User: The target is a GCN5-related N-acetyltransferase from Cyanobacteriota.

Target sequence: MTEWLEGYRLDRGSGGTKERDRLLDFMQQTYAELFPGGEFSYLENAIARFFSPETPLWWVQKSDETHWNPVAGLWLGSAIDQGTGARQAHILLLYVMPDHRRKGIGEALVRYAETWAKSRGDRQIGLQVFETNLPALGLYRTLGYETQSRWMTKSIDPAE

Starting binder sequence: MDREKLKELKKLMLEALDRKDEAAALQYFKQMFVLVKADGGKDDEGYEIFKSANKEAIKKIDNPQFGMQMIQMIAMISKMRR

Here is the predicted structure of the unmutated complex.
């Protein structure tokens, strides 16, 4: 039996308290990297609201690890395509700890998410990513993802 | 900062959530974001209205995609306020 990715294993989460704490930690690290110095106190409430058996978790650990010590995580859920009304898969979080990046974990997680979506009959999988998150944009484009929309704004001085 | 417009948008957003129209609710929240972003989030009262809208919306929104979008908009403003 071959490993999911050499040196790593992928495990389905049970959603227990330890796992929700780790999810919060990964989300906080993601947001801290994207918005240094920003406020993220409401992330715990979002997890409490949205986490359910319908939004499964997967964890990546080194194959030789004997204690629960994930180095990456994948949180999946559903979204509704506003144009068609169809259900689609949605990547709520994909985080890889810095020391484990550039080893194929991110790509392997995205491909797993696609397999999960296919297995439930979804015809699309989506996510949202900030334009400043260049590594994530590069990964998704390499895997065939296409931009569906951009939300663009310009500040205008109202003092006329 | 047009604080009265922010309060009106928050009311409309919550009314949309009460009728289960989450797409409309997100659009109202986006309009609030544009108003708050316009001054870099420097108006403390306006920012608090925006945060309270997010806090209330999270309790009612069922679609995680929309909930996460709202959180991301708060994170952007909080960084701008530094």
């Amino acid at each position: 039996m071959t490993e999911w990715l050499e040196g790593y294993r992928l495990d389905r989460g049970s959603g227990g308290t330890k796992e929700r704490d780790r999810l919060l930690d990964f989300m906080q690290q993601t947001y801290a990297e994207l918005f240094p110095g920003g406020e993220f106190s409401y992330l715990e409430n979002a997890i409490a609201r949205f986490f359910s058996p319908e939004t499964p978790l997967w964890w990546v650990q080194k194959s030789d690890e004997t204690h629960w010590n994930p180095v990456a995580g994948l949180w999946l859920g559903s979204a509704i395509d506003q144009g068609t009304g169809a259900r689609q898969a949605h990547i709520l979080l994909l985080y890889v700890m810095p020391d484990h990046r550039r080893k194929g974990i991110g790509e392997a997680l995205v491909r797993y998410a696609e397999t999960w979506a296919k297995s439930r009959g979804d015809r699309q999988i989506g996510l949202q990513v900030f334009e400043t998150n260049l590594p994530a944009l590069g990964l998704y484009r390499t895997l065939g993802y296409e931009t569906q929309s951009r939300w663009m704004t310009k500040s205008i001085d109202p003092a006329e | 900062m047009d604080r009265e417009k922010l309060k009106e948008l928050k009311k409309l957003m919550l009314e949309a959530l009460d009728r289960k129209d989450e797409a409309a609710a997100l659009q109202y929240f986006k309009q609030m974001f544009v108003l708050v972003k316009a001054d870099g989030g420097k108006d403390d009262e306006g920012y608090e209205i925006f945060k309270s809208a997010n806090k209330e919306a999270i309790k009612k929104i069922d679609n995680p995609q929309f909930g996460m979008q709202m959180i991301q908009m708060i994170a952007m403003i909080s960084k701008m306020r530094r």

Every structure and effect discussed here is a prediction, and none rests on a binding measurement.

Consider I74Q with M76K. The binder's I74 rests against the target's Y42, and M76 against its F35 and F130. Does the pair raise, lower or preserve binding?

Reply: It lowers predicted binding, so the starting design remains the parent sequence. Q74 still meets Y42, but K76 keeps only F35, and the binder's A75 loses the target's Y31. Polar side chains probably suit this aromatic surface poorly, though neither swap can be blamed individually.

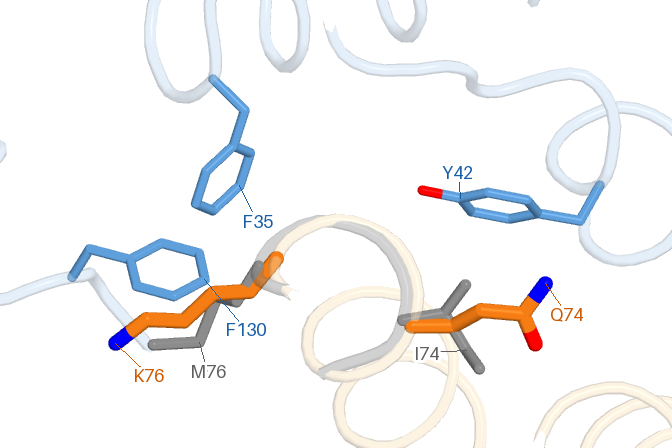
I74Q and M76K near the target's F35, Y42 and F130, with old side chains gray, new ones orange and target residues blue. Each close-up shows one of several predicted models, with close polar atoms joined by dashes; the description keeps to bonds found in a majority of the models.

User: The binder's A23 only grazes the target's Q82. Would A23Q help or hurt the interaction?

Reply: Neither, really, in the prediction, and the swap is not kept. The longer glutamine does settle against Q82, but this polar contact at the rim seems to add little.

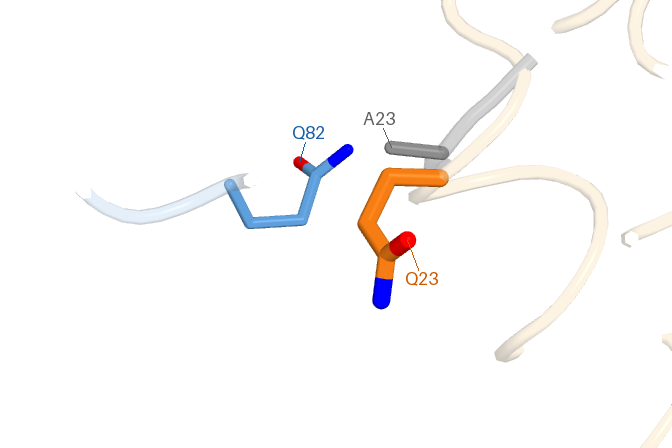
A23Q beside the target's Q82.

User: The binder's F33 lies against the target's W151. Does F33W strengthen its hold?

Reply: No, predicted binding stays roughly where it was, so F33 stays too. The larger ring touches both W151 and T153 on the target, but the binder's K37 loses its hydrogen bond to T153, while A75 and K79 lose the target's Y31 and P36, respectively. Gains and losses may simply cancel.

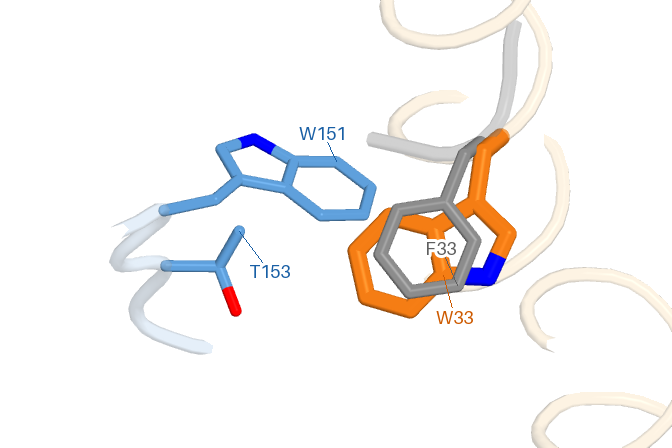
F33W with the target's W151 and T153.

User: The binder's A75 nestles among the target's Y31, F35 and F40. Does A75S make a better or a worse binder?

Reply: Neither; the modelled mutant is comparable, and the parent sequence stands. Serine keeps those neighbors and adds hydrogen bonding to the target's Y42, while the salt bridge from the binder's K51 to the target's E39 disappears. Serine is probably small enough to fit, with its new bonds offsetting the cost of burying a hydroxyl.

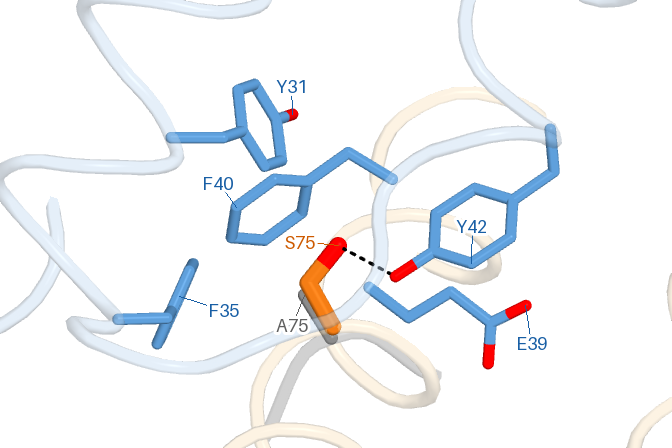
A75S among the target's Y31, F35, F40 and Y42.

User: Judge the N54K mutant, where the binder's original asparagine just brushes the target's Y42. Does binding drop?

Reply: Yes, predicted binding drops sharply, and the swap is discarded. The mutant has no reliable placement on the target, so there are no new contacts to read. A positive charge may be unwelcome beside Y42, but that is only a guess.

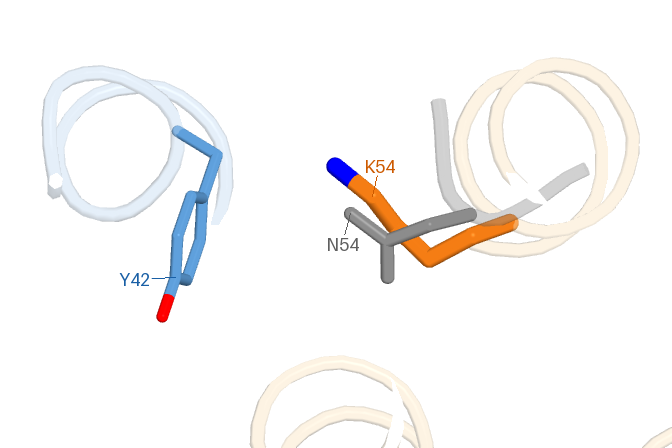
N54K near the target's Y42.

User: The binder's Q65 sits against the target's A79 and H90. After Q65T, does it bind more or less avidly?

Reply: Less avidly, by the prediction, so Q65 is retained. Threonine hydrogen-bonds to H90 and touches the target's Q128, but lets go of A79. A short, branched side chain may cover these strands less well than glutamine, even with an added hydrogen bond.

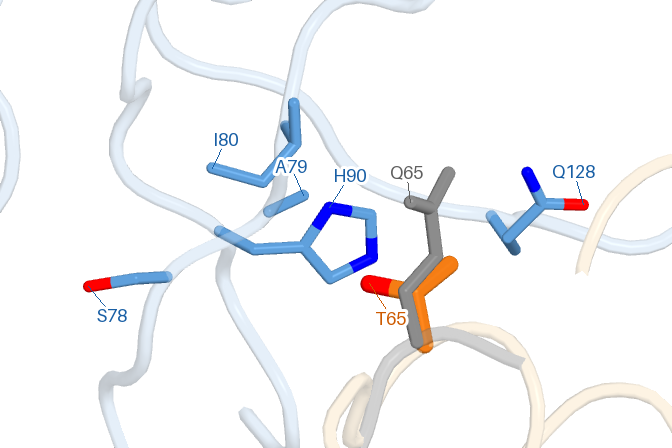
Q65T with the target's A79, H90 and Q128.

User: Consider F33R with Q65S. The binder's F33 contacts the target's W151, and Q65 its A79 and H90. Is binding raised, lowered or preserved?

Reply: Predicted binding is greatly lowered, with no trustworthy arrangement of the complex, and both swaps are dropped. Shortening position 65 again could be costly, as could replacing a hydrophobic ring with a charge, but their effects cannot be separated.

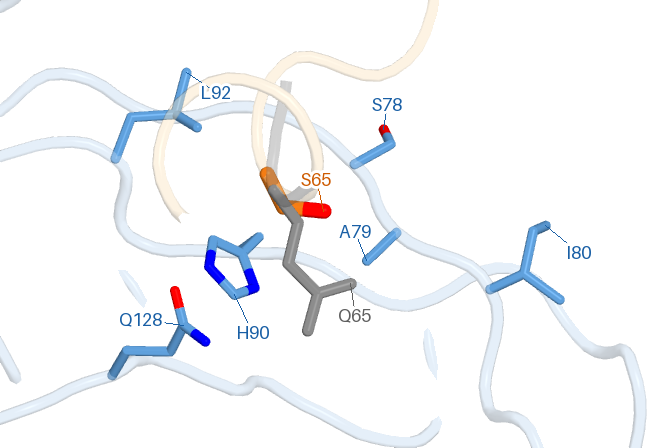
Q65S near the target's A79, H90, L92 and Q128.

User: Would A75L help or hurt, given that the binder's alanine touches the target's Y31, F35 and F40?

Reply: It is predicted to hurt, so the parent sequence is unchanged. No dependable binding pose emerges. Since alanine and serine both fit, the likely problem is size: leucine would crowd the surrounding rings, however well its hydrophobic character suits them.

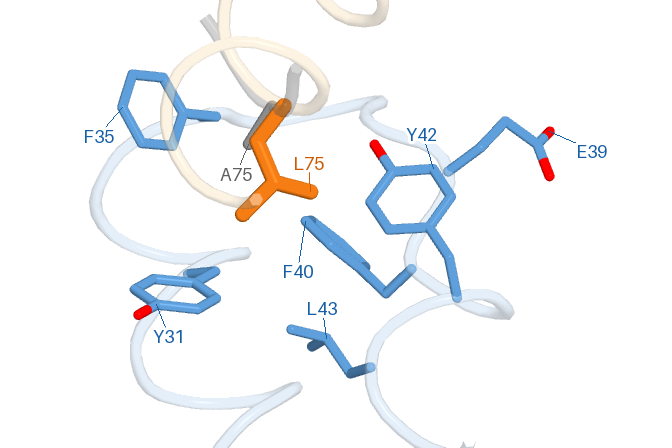
A75L among the target's Y31, F35, F40 and Y42.

User: The binder's N54 has only a glancing contact with the target's Y42. I61 leans on the target's F50, and its backbone hydrogen-bonds to R49. Does N54Y with I61M strengthen the binder's hold?

Reply: Yes, it strengthens predicted binding, and this mutant becomes the parent sequence. Y54 lies against the target's Y42 and N45 and hydrogen-bonds to the backbone of Y42 and A46. M61 keeps isoleucine's contacts. The binder's I58 also gains N45 and A46, although the K51 salt bridge is lost.

Tyrosine offers a broad ring and a hydrogen-bonding tip without lysine's charge, which plausibly suits this spot. Still, the swaps come together, so the credit belongs to the pair.

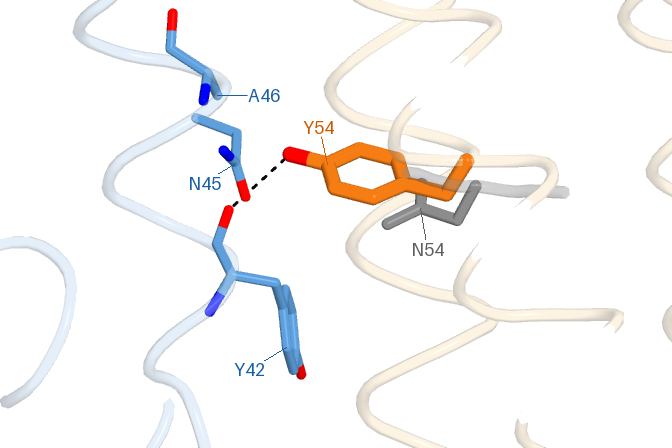
N54Y with the target's Y42, N45 and A46.

User: The binder's M61 now touches the target's F50 and bonds through its backbone to R49. Does M61W make a better or a worse binder?

Reply: A worse binder, as modelled, so M61 stays. Tryptophan keeps both contacts and the K51 salt bridge returns, while the binder's I58 loses the target's A46. The bulky ring may nudge the neighboring helix, but the contacts do not clearly explain the decline.

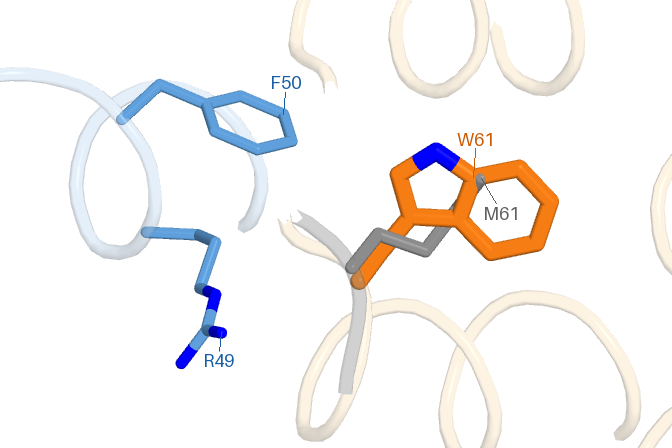
M61W beside the target's R49 and F50.

User: Judge K37Q with G67I. In the parent sequence, K37 skims the target's T153 and S155, and G67 is just within reach of its F50. Does binding drop?

Reply: Yes, it is expected to drop, and neither swap is kept. Q37 stays marginal at T153, while I67 makes fuller contact with F50. However, the binder's Y54 loses the target's N45, A75 loses Y31, and a backbone hydrogen bond from K59 to the target's R49 goes. Added bulk at 67 might shift the helices, though K37Q could also contribute.

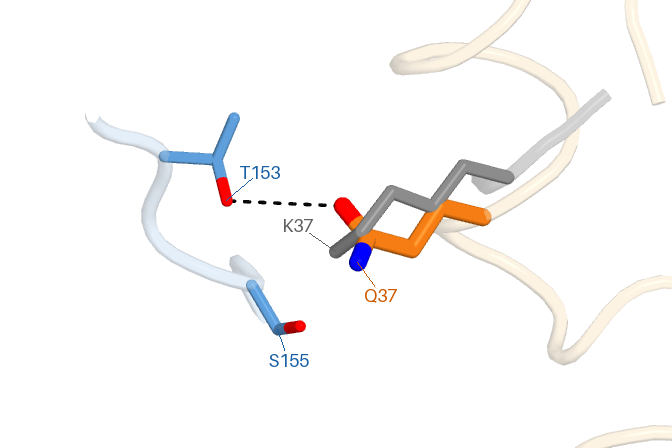
K37Q near the target's T153 and S155.

User: The binder's F33 meets the target's W151, while I71 now fits among its Y31, Y42, L43 and A46. After F33A with I71A, does it bind more or less avidly?

Reply: Less avidly, the prediction suggests, so the parent sequence holds. A33 still reaches W151, but A71 is left with only faint contact to Y42 and L43. An underfilled hydrophobic pocket is a plausible cause, although this mutant alone cannot apportion the loss.

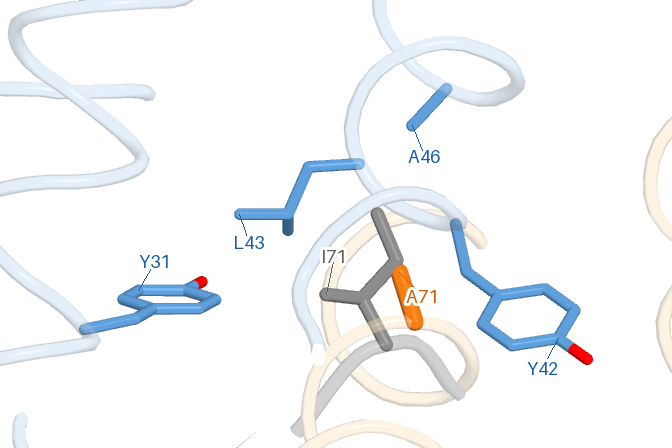
I71A among the target's Y31, Y42, L43 and A46.

User: Consider K55Y. The binder's lysine hardly reaches the target's N45. Does the swap raise, lower or preserve binding?

Reply: It raises predicted binding by a large margin, and Y55 joins Y54 and M61 in the parent sequence. The new ring rests on the target's Y42 and N45. The binder's K51 regains its salt bridge to the target's E39, and K79 regains P36. A second tyrosine probably buries more of this patch than a flexible, charged lysine can, and as the only swap here it earns the credit.

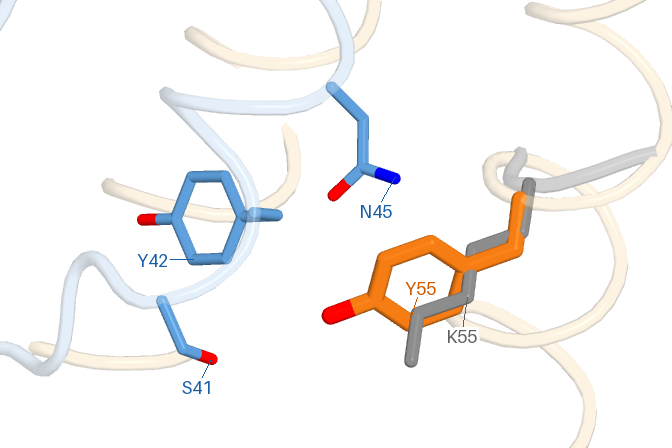
K55Y with the target's S41, Y42 and N45.

User: Would I71V help or hurt? The binder's isoleucine contacts the target's Y31, Y42, L43 and A46.

Reply: It hurts in the prediction, so I71 remains. Valine keeps Y31 and Y42 but no longer reaches L43 or A46, and the K51 salt bridge is among the losses elsewhere. Removing even one carbon appears to leave this pocket incompletely filled.

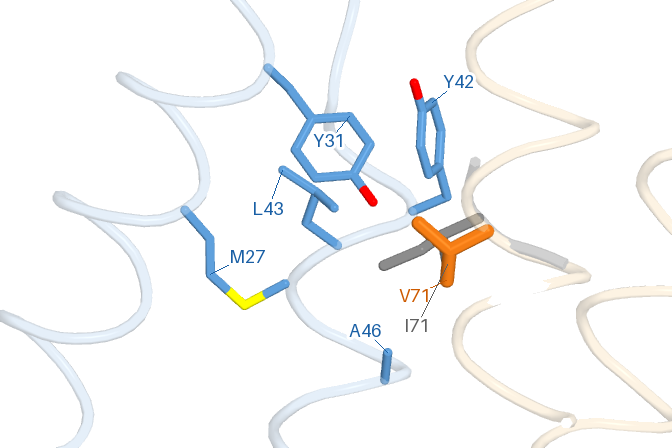
I71V among the target's Y31, Y42, L43 and A46.

User: The binder's N63 lies loosely near the target's F50, S78, A79 and I80, and I74 rests on its Y42. Does N63E with I74V strengthen the hold?

Reply: No, predicted binding gets weaker, and both swaps are set aside. Each new residue has the same partners as the old one, but the binder's Y54 loses the target's N45 and its hydrogen bond to A46, and I58 loses R49. An unpaired charge or thinner cover over Y42 could be responsible; the contacts do not settle which.

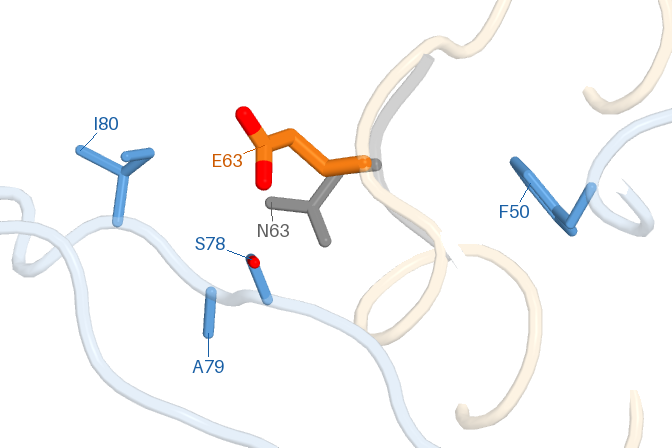
N63E near the target's F50, S78, A79 and I80.

User: Take I71A alone, replacing the isoleucine that touches the target's Y31, Y42, L43 and A46. Is that a better or a worse binder?

Reply: A worse one, by the prediction, and the swap is not kept. Of those partners, alanine retains only Y42, with a backbone hydrogen bond. The binder's Y47 and K51 also lose their bonds to the target's E39. Together with I71V, this suggests the pocket needs isoleucine's bulk. It also means the earlier pairing with F33A says little about position 33.

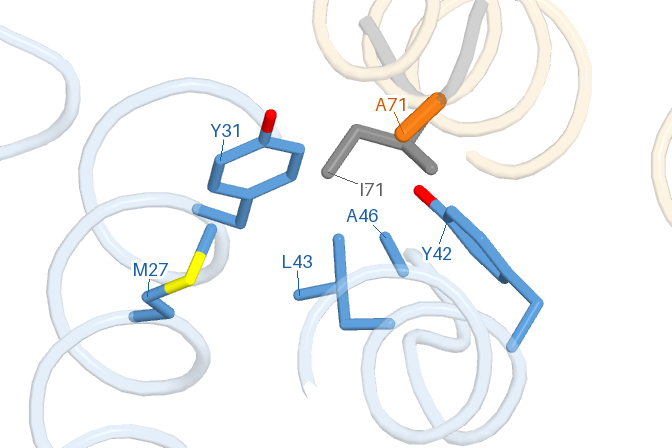
I71A with the target's M27, Y31, Y42, L43 and A46.

User: Which design comes out best overall, and what does this target want from a binder?

Reply: The best carries N54Y, K55Y and I61M. It is predicted to bind far better than the starting design, with a confidently modelled interface.

Final binder sequence: MDREKLKELKKLMLEALDRKDEAAALQYFKQMFVLVKADGGKDDEGYEIFKSAYYEAIKKMDNPQFGMQMIQMIAMISKMRR

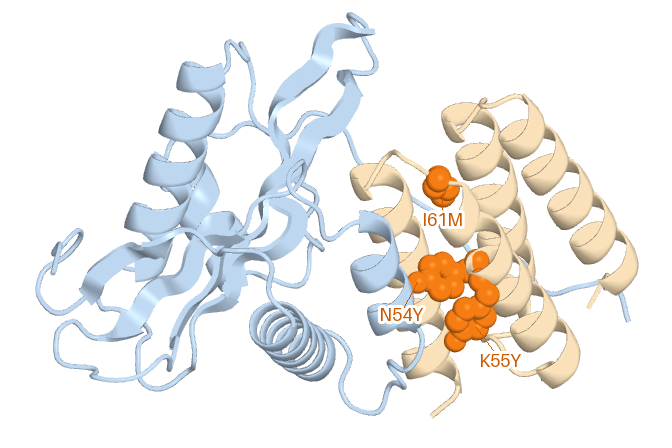
The whole final complex, with the target pale blue, the binder pale orange and the side chains that differ from the start as orange spheres.

The predictions favor a close hydrophobic fit along the binder's fourth helix: isoleucine at 71, a small residue at 75, and I74 and M76 against the target's Y42, F35 and F130. On the third helix, they favor tyrosines at 54 and 55 covering the target's Y42 and N45, with the clearest evidence for 55. The binder's I58 extends that patch to the target's F50, methionine suits 61 better than tryptophan, and glutamine suits 65 better than threonine.

Around this core, the modelled binder pairs K51 and D62 with the target's E39 and R49, and sets F33 against its W151.

The predictions argue against shrinking position 71, putting bulk at 75, placing lysine at 54, or making 74 and 76 polar together. Extra contacts at 23 and 33 bring no predicted gain, so a new contact is worth weighing against whatever it displaces elsewhere.